Side-chain replacements in a minibinder against a PD(D/E)XK endonuclease domain-containing protein

The target is a bacterial PD(D/E)XK endonuclease domain-containing protein, possibly a single domain of it. Its site consists mostly of strands and loops and mixes arginine, glutamine, tyrosine and glycine. The binder is a helical miniprotein of 87 residues.

Target sequence: MGASSTLSTLHIGAAGELLTQYKLLKMGFDSARLTTDSGVDLVVYAPGATRATTVQVKTKYTPTPAGGTGRLSLGFTFPHDLRAETLVLVDLSSDRVWLMTRDEALALAQQHRQDGSRHLYWYVGSDVQGARSADDLEPYALELRAVPIFGGRQTSP

Starting binder: GKKIKKVIKLIKKLIKILKKAKDDDDYNAVFDFLIDIIEFAKALKDPEANEIEKFLKGLLKYLDNNVDPSTANEVIKMLRKFLKKYS

Modelled complex:
Amino acid sequence: MGASSTLSTLHIGAAGELLTQYKLLKMGFDSARLTTDSGVDLVVYAPGATRATTVQVKTKYTPTPAGGTGRLSLGFTFPHDLRAETLVLVDLSSDRVWLMTRDEALALAQQHRQDGSRHLYWYVGSDVQGARSADDLEPYALELRAVPIFGGRQTSP
Amino acid sequence: GKKIKKVIKLIKKLIKILKKAKDDDDYNAVFDFLIDIIEFAKALKDPEANEIEKFLKGLLKYLDNNVDPSTANEVIKMLRKFLKKYS
Repeated sequence: MGASSTLSTLHIGAAGELLTQYKLLKMGFDSARLTTDSGVDLVVYAPGATRATTVQVKTKYTPTPAGGTGRLSLGFTFPHDLRAETLVLVDLSSDRVWLMTRDEALALAQQHRQDGSRHLYWYVGSDVQGARSADDLEPYALELRAVPIFGGRQTSP
Repeated sequence: GKKIKKVIKLIKKLIKILKKAKDDDDYNAVFDFLIDIIEFAKALKDPEANEIEKFLKGLLKYLDNNVDPSTANEVIKMLRKFLKKYS
């Protein structure tokens, strides 16, 4: 069990949403958190865009052992009928945030579960014999993806 | 040859893990165990083990693209066919 303690899934989810908003602000994007469980966690607005974009955020507190005892990995589950236009993935232990479109998330999901959910799964370490690793997530970093997906002007220094 | 005997035993165990993953609807243990077998085969530094390593890496790529009960069953069939060569 360790020190995973009593931090609730509600706190973990809220932390991931706040981290996402924090990073978006540094890039010049506005966002609002929704209070209802509608399948959309954030609405992101770029001042140069004609409309806002919907986001669902999936957050992991820290990588966990694969199958309970294996190599450390990041796994995220989302419904096949994802209502949000985009999916954000968060690893709170490394403060890393990744952004993909709904279509990208559906195409990348390697596990198609019988309850209608989809599962994305990456090993944290390298040299995993060609299995997916966190290095494969680098092209999806929020800092690289926010402008092309949400629109608006680039704000890099 | 004699060096691959443990690899064959591990492949038999992989079939059991795939069957359990189908029942659990969760395939994370399949990927982890498959990586273990690949690492073991690679460490043998044996030509026959190297061919098994290549076969297993292909299965890893196949499953990494999409795993559900259908693709898991196909991999089980491939593994059983492979094992017949060593029975």

Every structure and every verdict on binding here comes from prediction, not measurement.

At the start, binder helix 2 lies against target R71, Y123 and the loop around Q129, while helix 3 reaches target A131 and R132. Two binder loops meet the target stretch from Q110 to Q114. Each step modifies the working design, the best so far, and is compared with it.

1. I35Y with K42R, both in binder helix 2, is predicted to impair binding severely. I35 nestles among target R71, Y123, V128, Q129 and A131, whereas K42 only grazes Q129. Tyrosine may fit poorly in a space that suits a compact aliphatic group, but the variant has no reliable bound model in which to check this.

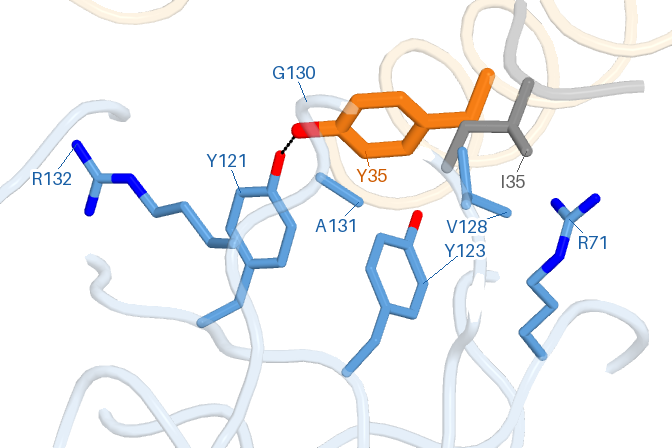
Binder replacement I35Y near target R71, Y123, V128 and A131, with the old side chain gray, the new one orange and target residues blue. Only one of the repeated predictions is pictured each time, with dashes for its possible hydrogen bonds; the text counts only contacts that most of the models share.

2. With D26Y and L60M, predicted binding is far weaker. Binder loop residue D26 forms a salt bridge with target R113, and L60 in helix 3 rests on target A131. Tyrosine removes the charge and methionine substitutes a longer, more flexible chain. Either could matter, and the variant's placement is uncertain.

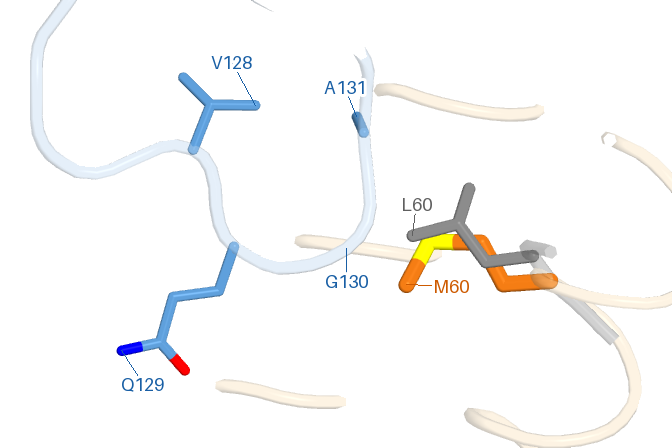
Binder L60M beside target V128, Q129, G130 and A131.

3. F31V and I35E, in helix 2, are expected to hurt greatly. Binder F31 only brushes target Y123, but I35 is well surrounded, and a carboxylate there would probably pay heavily for shedding water. No dependable complex emerges to show whether nearby target R71 offers any compensation.

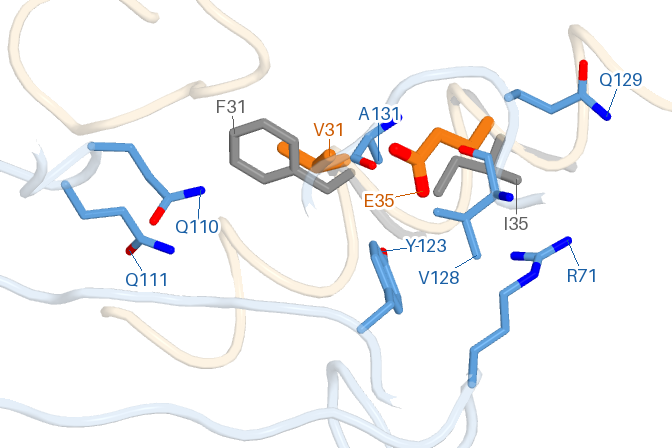
Binder I35E and F31V, laid onto the earlier design's pose, near target R71, Y123, V128 and Q129.

4. After D25N and Y27H, predicted affinity falls steeply. Binder loop residue D25 lies against target R113 and Q114 and hydrogen-bonds to both. Y27, in helix 2, leans on target Q111 and bonds to it through its own backbone. Although asparagine removes a like charge near target D115, the variant has no trustworthy pose, and the contacts leave the cause open.

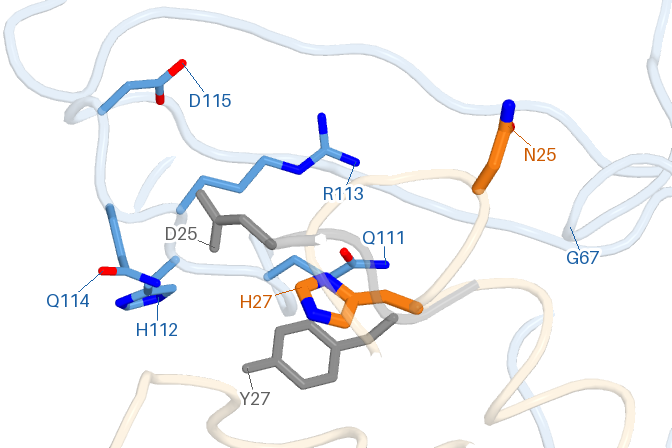
Binder D25N and Y27H, superimposed on the earlier design's pose, with target Q111, R113, Q114 and D115.

5. A29T plus P69Q makes the modelled interaction much weaker. Binder A29, in helix 2, scarcely reaches target G67, and P69, in helix 4, sits against target Q114. Losing proline's rigidity or adding a β-branched residue to a helix might disturb the local shape, but the new contacts cannot be assigned.

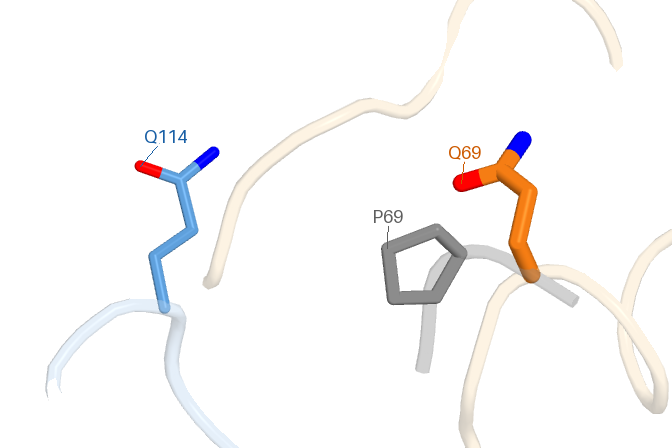
Binder P69Q next to target Q114.

6. I38H together with K42A is predicted to impair binding heavily. Both helix 2 positions face target Q129, I38 closely and K42 marginally. A polar ring may be a poor substitute for isoleucine's aliphatic surface, though the variant finds no convincing placement and the two effects cannot be separated.

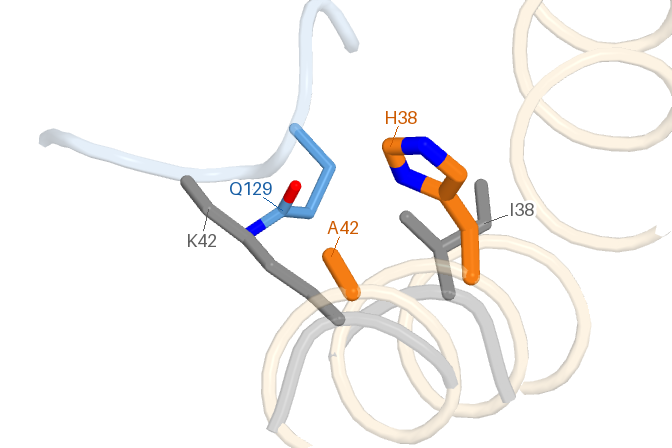
Binder I38H and K42A, overlaid on the earlier design's pose, beside target Q129.

7. K57N alone, in helix 3, is expected to hurt. The residue merely trades a glancing contact with target Q129 for one with G130. Elsewhere, however, binder I35, I38 and E39 all lose their packing against Q129, while binder L60 gains contact with G130. The cost therefore seems indirect, arising from a looser fit between helix 2 and the target loop.

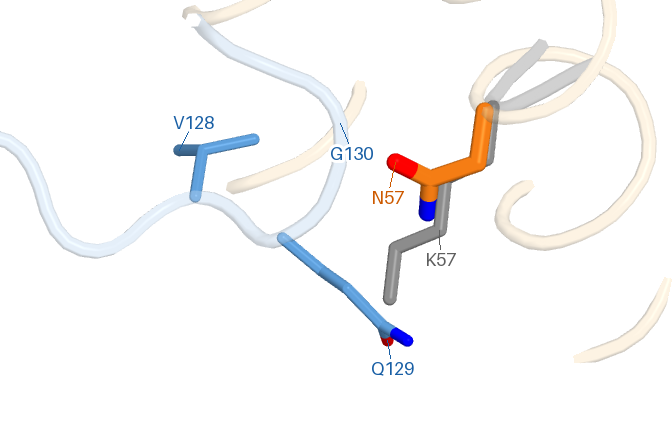
Binder K57N with target V128, Q129 and G130.

8. With N28M, in helix 2, predicted affinity rises. Asparagine hydrogen-bonds to target Q111, whereas methionine settles against target A66 and Y121. Binder D64 also gains a hydrogen bond to Y121, while binder D25 loses its backbone bond to target R113 and its proximity to D115. Covering a methyl group and an aromatic ring with a flexible nonpolar chain is probably worth more than a hydrogen bond for which water competes. M28 enters the working design.

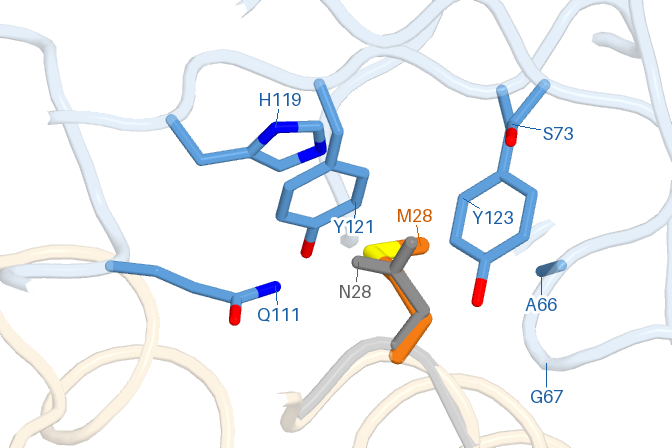
Binder N28M among target A66, Q111, H119 and Y121.

9. I38R by itself leaves predicted binding far weaker. In the working design, I38 of helix 2 packs against target Q129, but the arginine variant cannot be placed reliably. Taken with step 6, this suggests a preference for an aliphatic side chain over a polar or charged one.

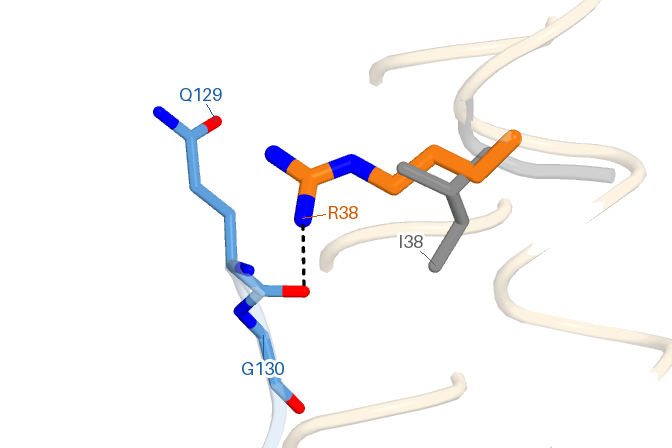
Binder I38R facing target Q129 and G130.

10. When F31V accompanies L60F, the modelled interaction gets much weaker. Binder F31 now lies on target Y121, and L60 on target A131. Valine would shorten the first contact, and phenylalanine may crowd the second. Without a credible bound structure, both remain conjectures.

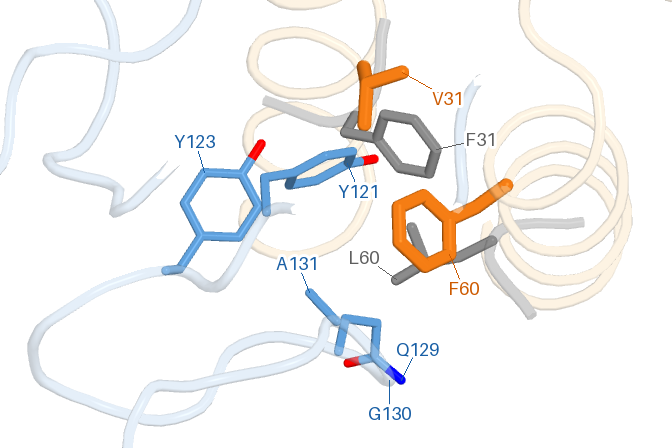
Binder L60F and F31V near target Y121, Y123, G130 and A131.

11. F31D and N66K are predicted to improve binding. Where binder F31 simply rests on target Y121, D31 touches both Y121 and Y123 and hydrogen-bonds to each. Binder loop position 66 contacts target H112 before and after. Among other shifts, binder D25 regains its backbone bond to target R113, and D64 loses hydrogen bonds to target Q110 and R132. Tyrosine hydroxyls are good donors to a carboxylate, which offers a plausible explanation, although the lysine may also contribute. Both replacements are carried forward.

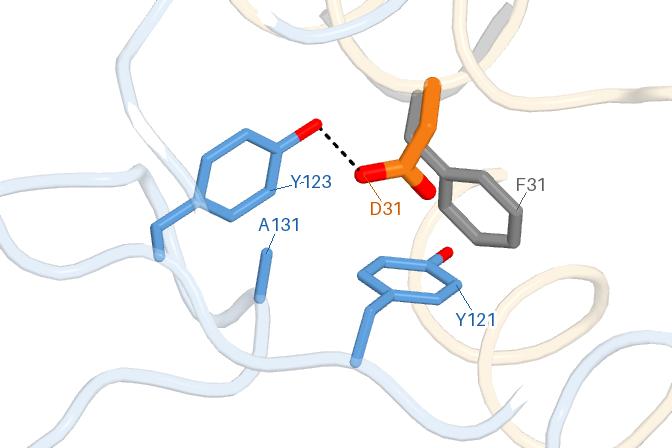
Binder F31D beside target Y121, Y123 and A131.

12. Predicted affinity falls sharply with D25G and D36E. Glycine removes the binder side chain lying along target R113 and Q114 and may loosen its loop. In helix 2, glutamate keeps the charge with which D36 pairs with target R71, but extends its reach. The model is too uncertain to show whether that salt bridge survives.

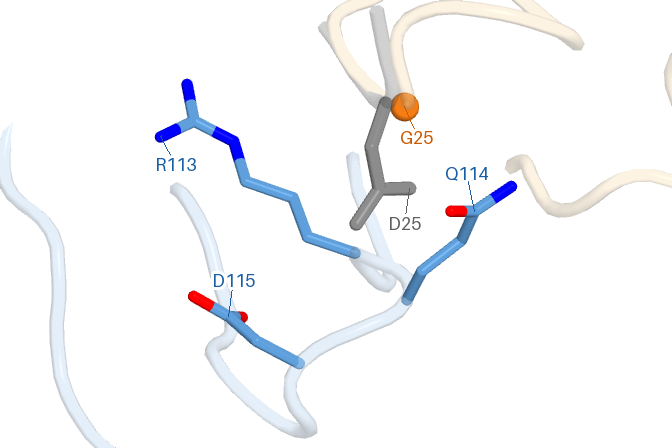
Binder D25G with target R113, Q114 and D115.

13. A29V combined with D31E is expected to hurt. Binder V29 makes fuller contact with target G67, but E31 holds only Y121 of the target's two tyrosines. Binder D25 also loses its hydrogen bonds to target R113 and Q114, and new packing on target H119 and R132 does not make up the difference. Glutamate's extra methylene may carry the carboxylate past the point where it can bridge both hydroxyls, though its effect is not isolated.

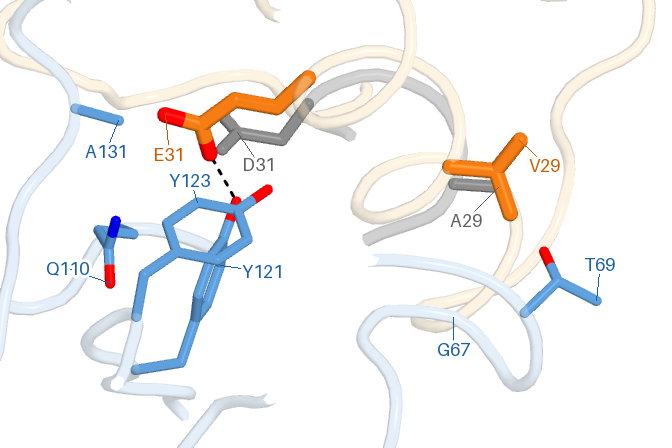
Binder D31E and A29V near target G67, Y121 and Y123.

14. With L60V and V67Q, the modelled interaction gets stronger. In helix 3, V60 meets target G130 and A131, whereas L60 in the working design touches Q129. Binder loop residue Q67 keeps valine's backbone hydrogen bonds with target Q110 and H112 and its contact with Q111. It adds packing on target Q110 and Y121 and a hydrogen bond to Y121. Meanwhile, binder I35 recovers target A131, and D26 exchanges its salt bridge with target R113 for a hydrogen bond to Q111. A smaller residue against the loop and a longer polar one near the tyrosine may both help, and both join the working design.

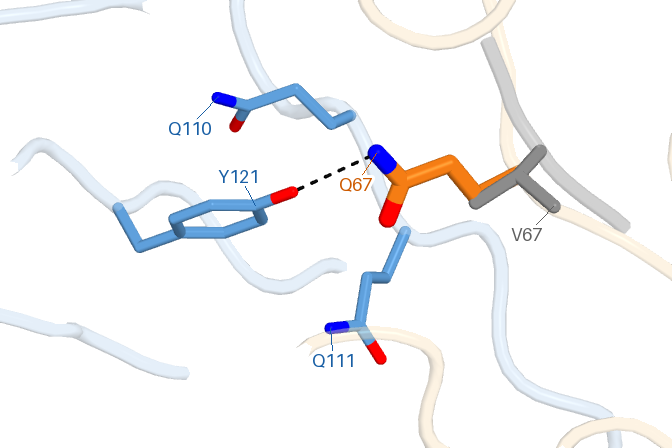
Binder V67Q alongside target Q110, Q111 and Y121.

15. D32E with I35T, in helix 2, is predicted to impair binding greatly. Binder D32 sits against target G70, bonds to Y123, and engages both the backbone and the charge of R71, an arrangement likely to be sensitive to length. Threonine makes position 35 smaller and more polar. No well-defined complex results, so neither replacement can be singled out.

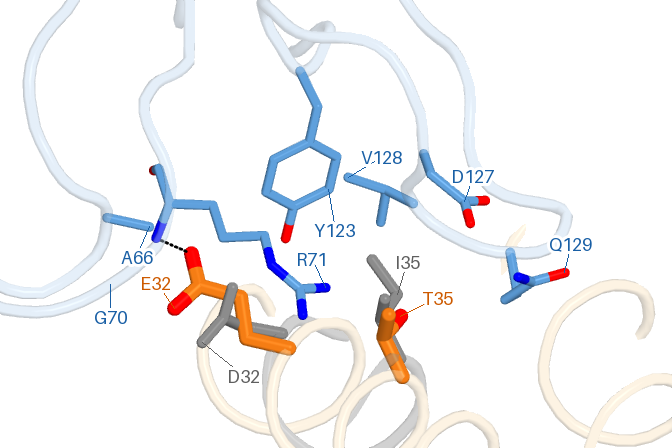
Binder D32E and I35T among target G70, R71, Y123, V128 and Q129.

16. After D25H and D31N, predicted binding is far weaker. Binder H25 contacts target Q114 but no longer R113, and N31 retains only a hydrogen bond to target Y121. Binder Q67 also loses its backbone pairing with target H112, while D64 gains contact with target R132. As in step 13, a poorer outcome accompanies the loss of target Y123 from binder position 31. A neutral amide may bridge two hydroxyls less well than a carboxylate, but the histidine could share the blame.

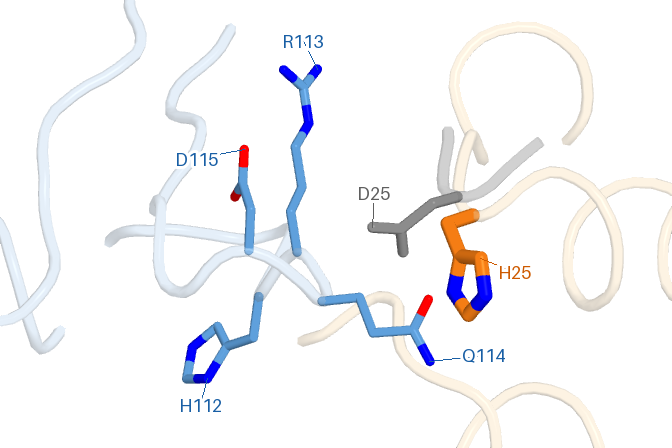
Binder D25H near target H112, R113, Q114 and D115.

The best design is that of step 14. It carries N28M, F31D, L60V, N66K and V67Q, and its predicted binding is far stronger than that of the starting binder.

Final binder: GKKIKKVIKLIKKLIKILKKAKDDDDYMAVDDFLIDIIEFAKALKDPEANEIEKFLKGLVKYLDNKQDPSTANEVIKMLRKFLKKYS

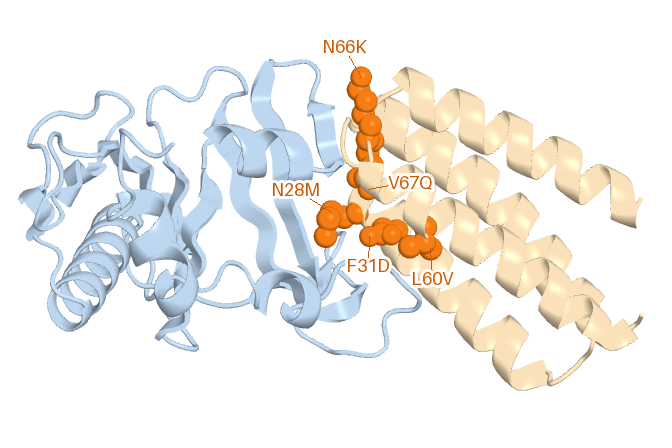
The whole final complex, with the target pale blue, the binder pale orange and side chains that differ from the start as orange spheres.

Against this target, the predictions favor a binder whose helix 2 carries much of the interface. Acidic D32, D36 and E39 gather around target R71, aliphatic I35 fits between target Y123 and the neighbouring loop, and I38 covers target Q129. Around target Y121, they favor nonpolar methionine at binder position 28, a short carboxylate at 31 that also reaches Y123, and glutamine at 67, whose backbone pairs with target Q110 and H112. Compact V60 and loop residue K66 complete the binder's set, although only M28 shows its predicted benefit in isolation.

The predictions disfavor arginine at binder position 38 and asparagine at 57. On the less direct evidence of paired replacements, they also argue against aromatic or polar residues at 35, longer or bulkier ones at 60, and giving up D25. Even exchanging aspartate for glutamate at 31, 32 or 36 accompanies weaker predicted binding, which suggests that this site selects for the reach of a side chain as well as its charge.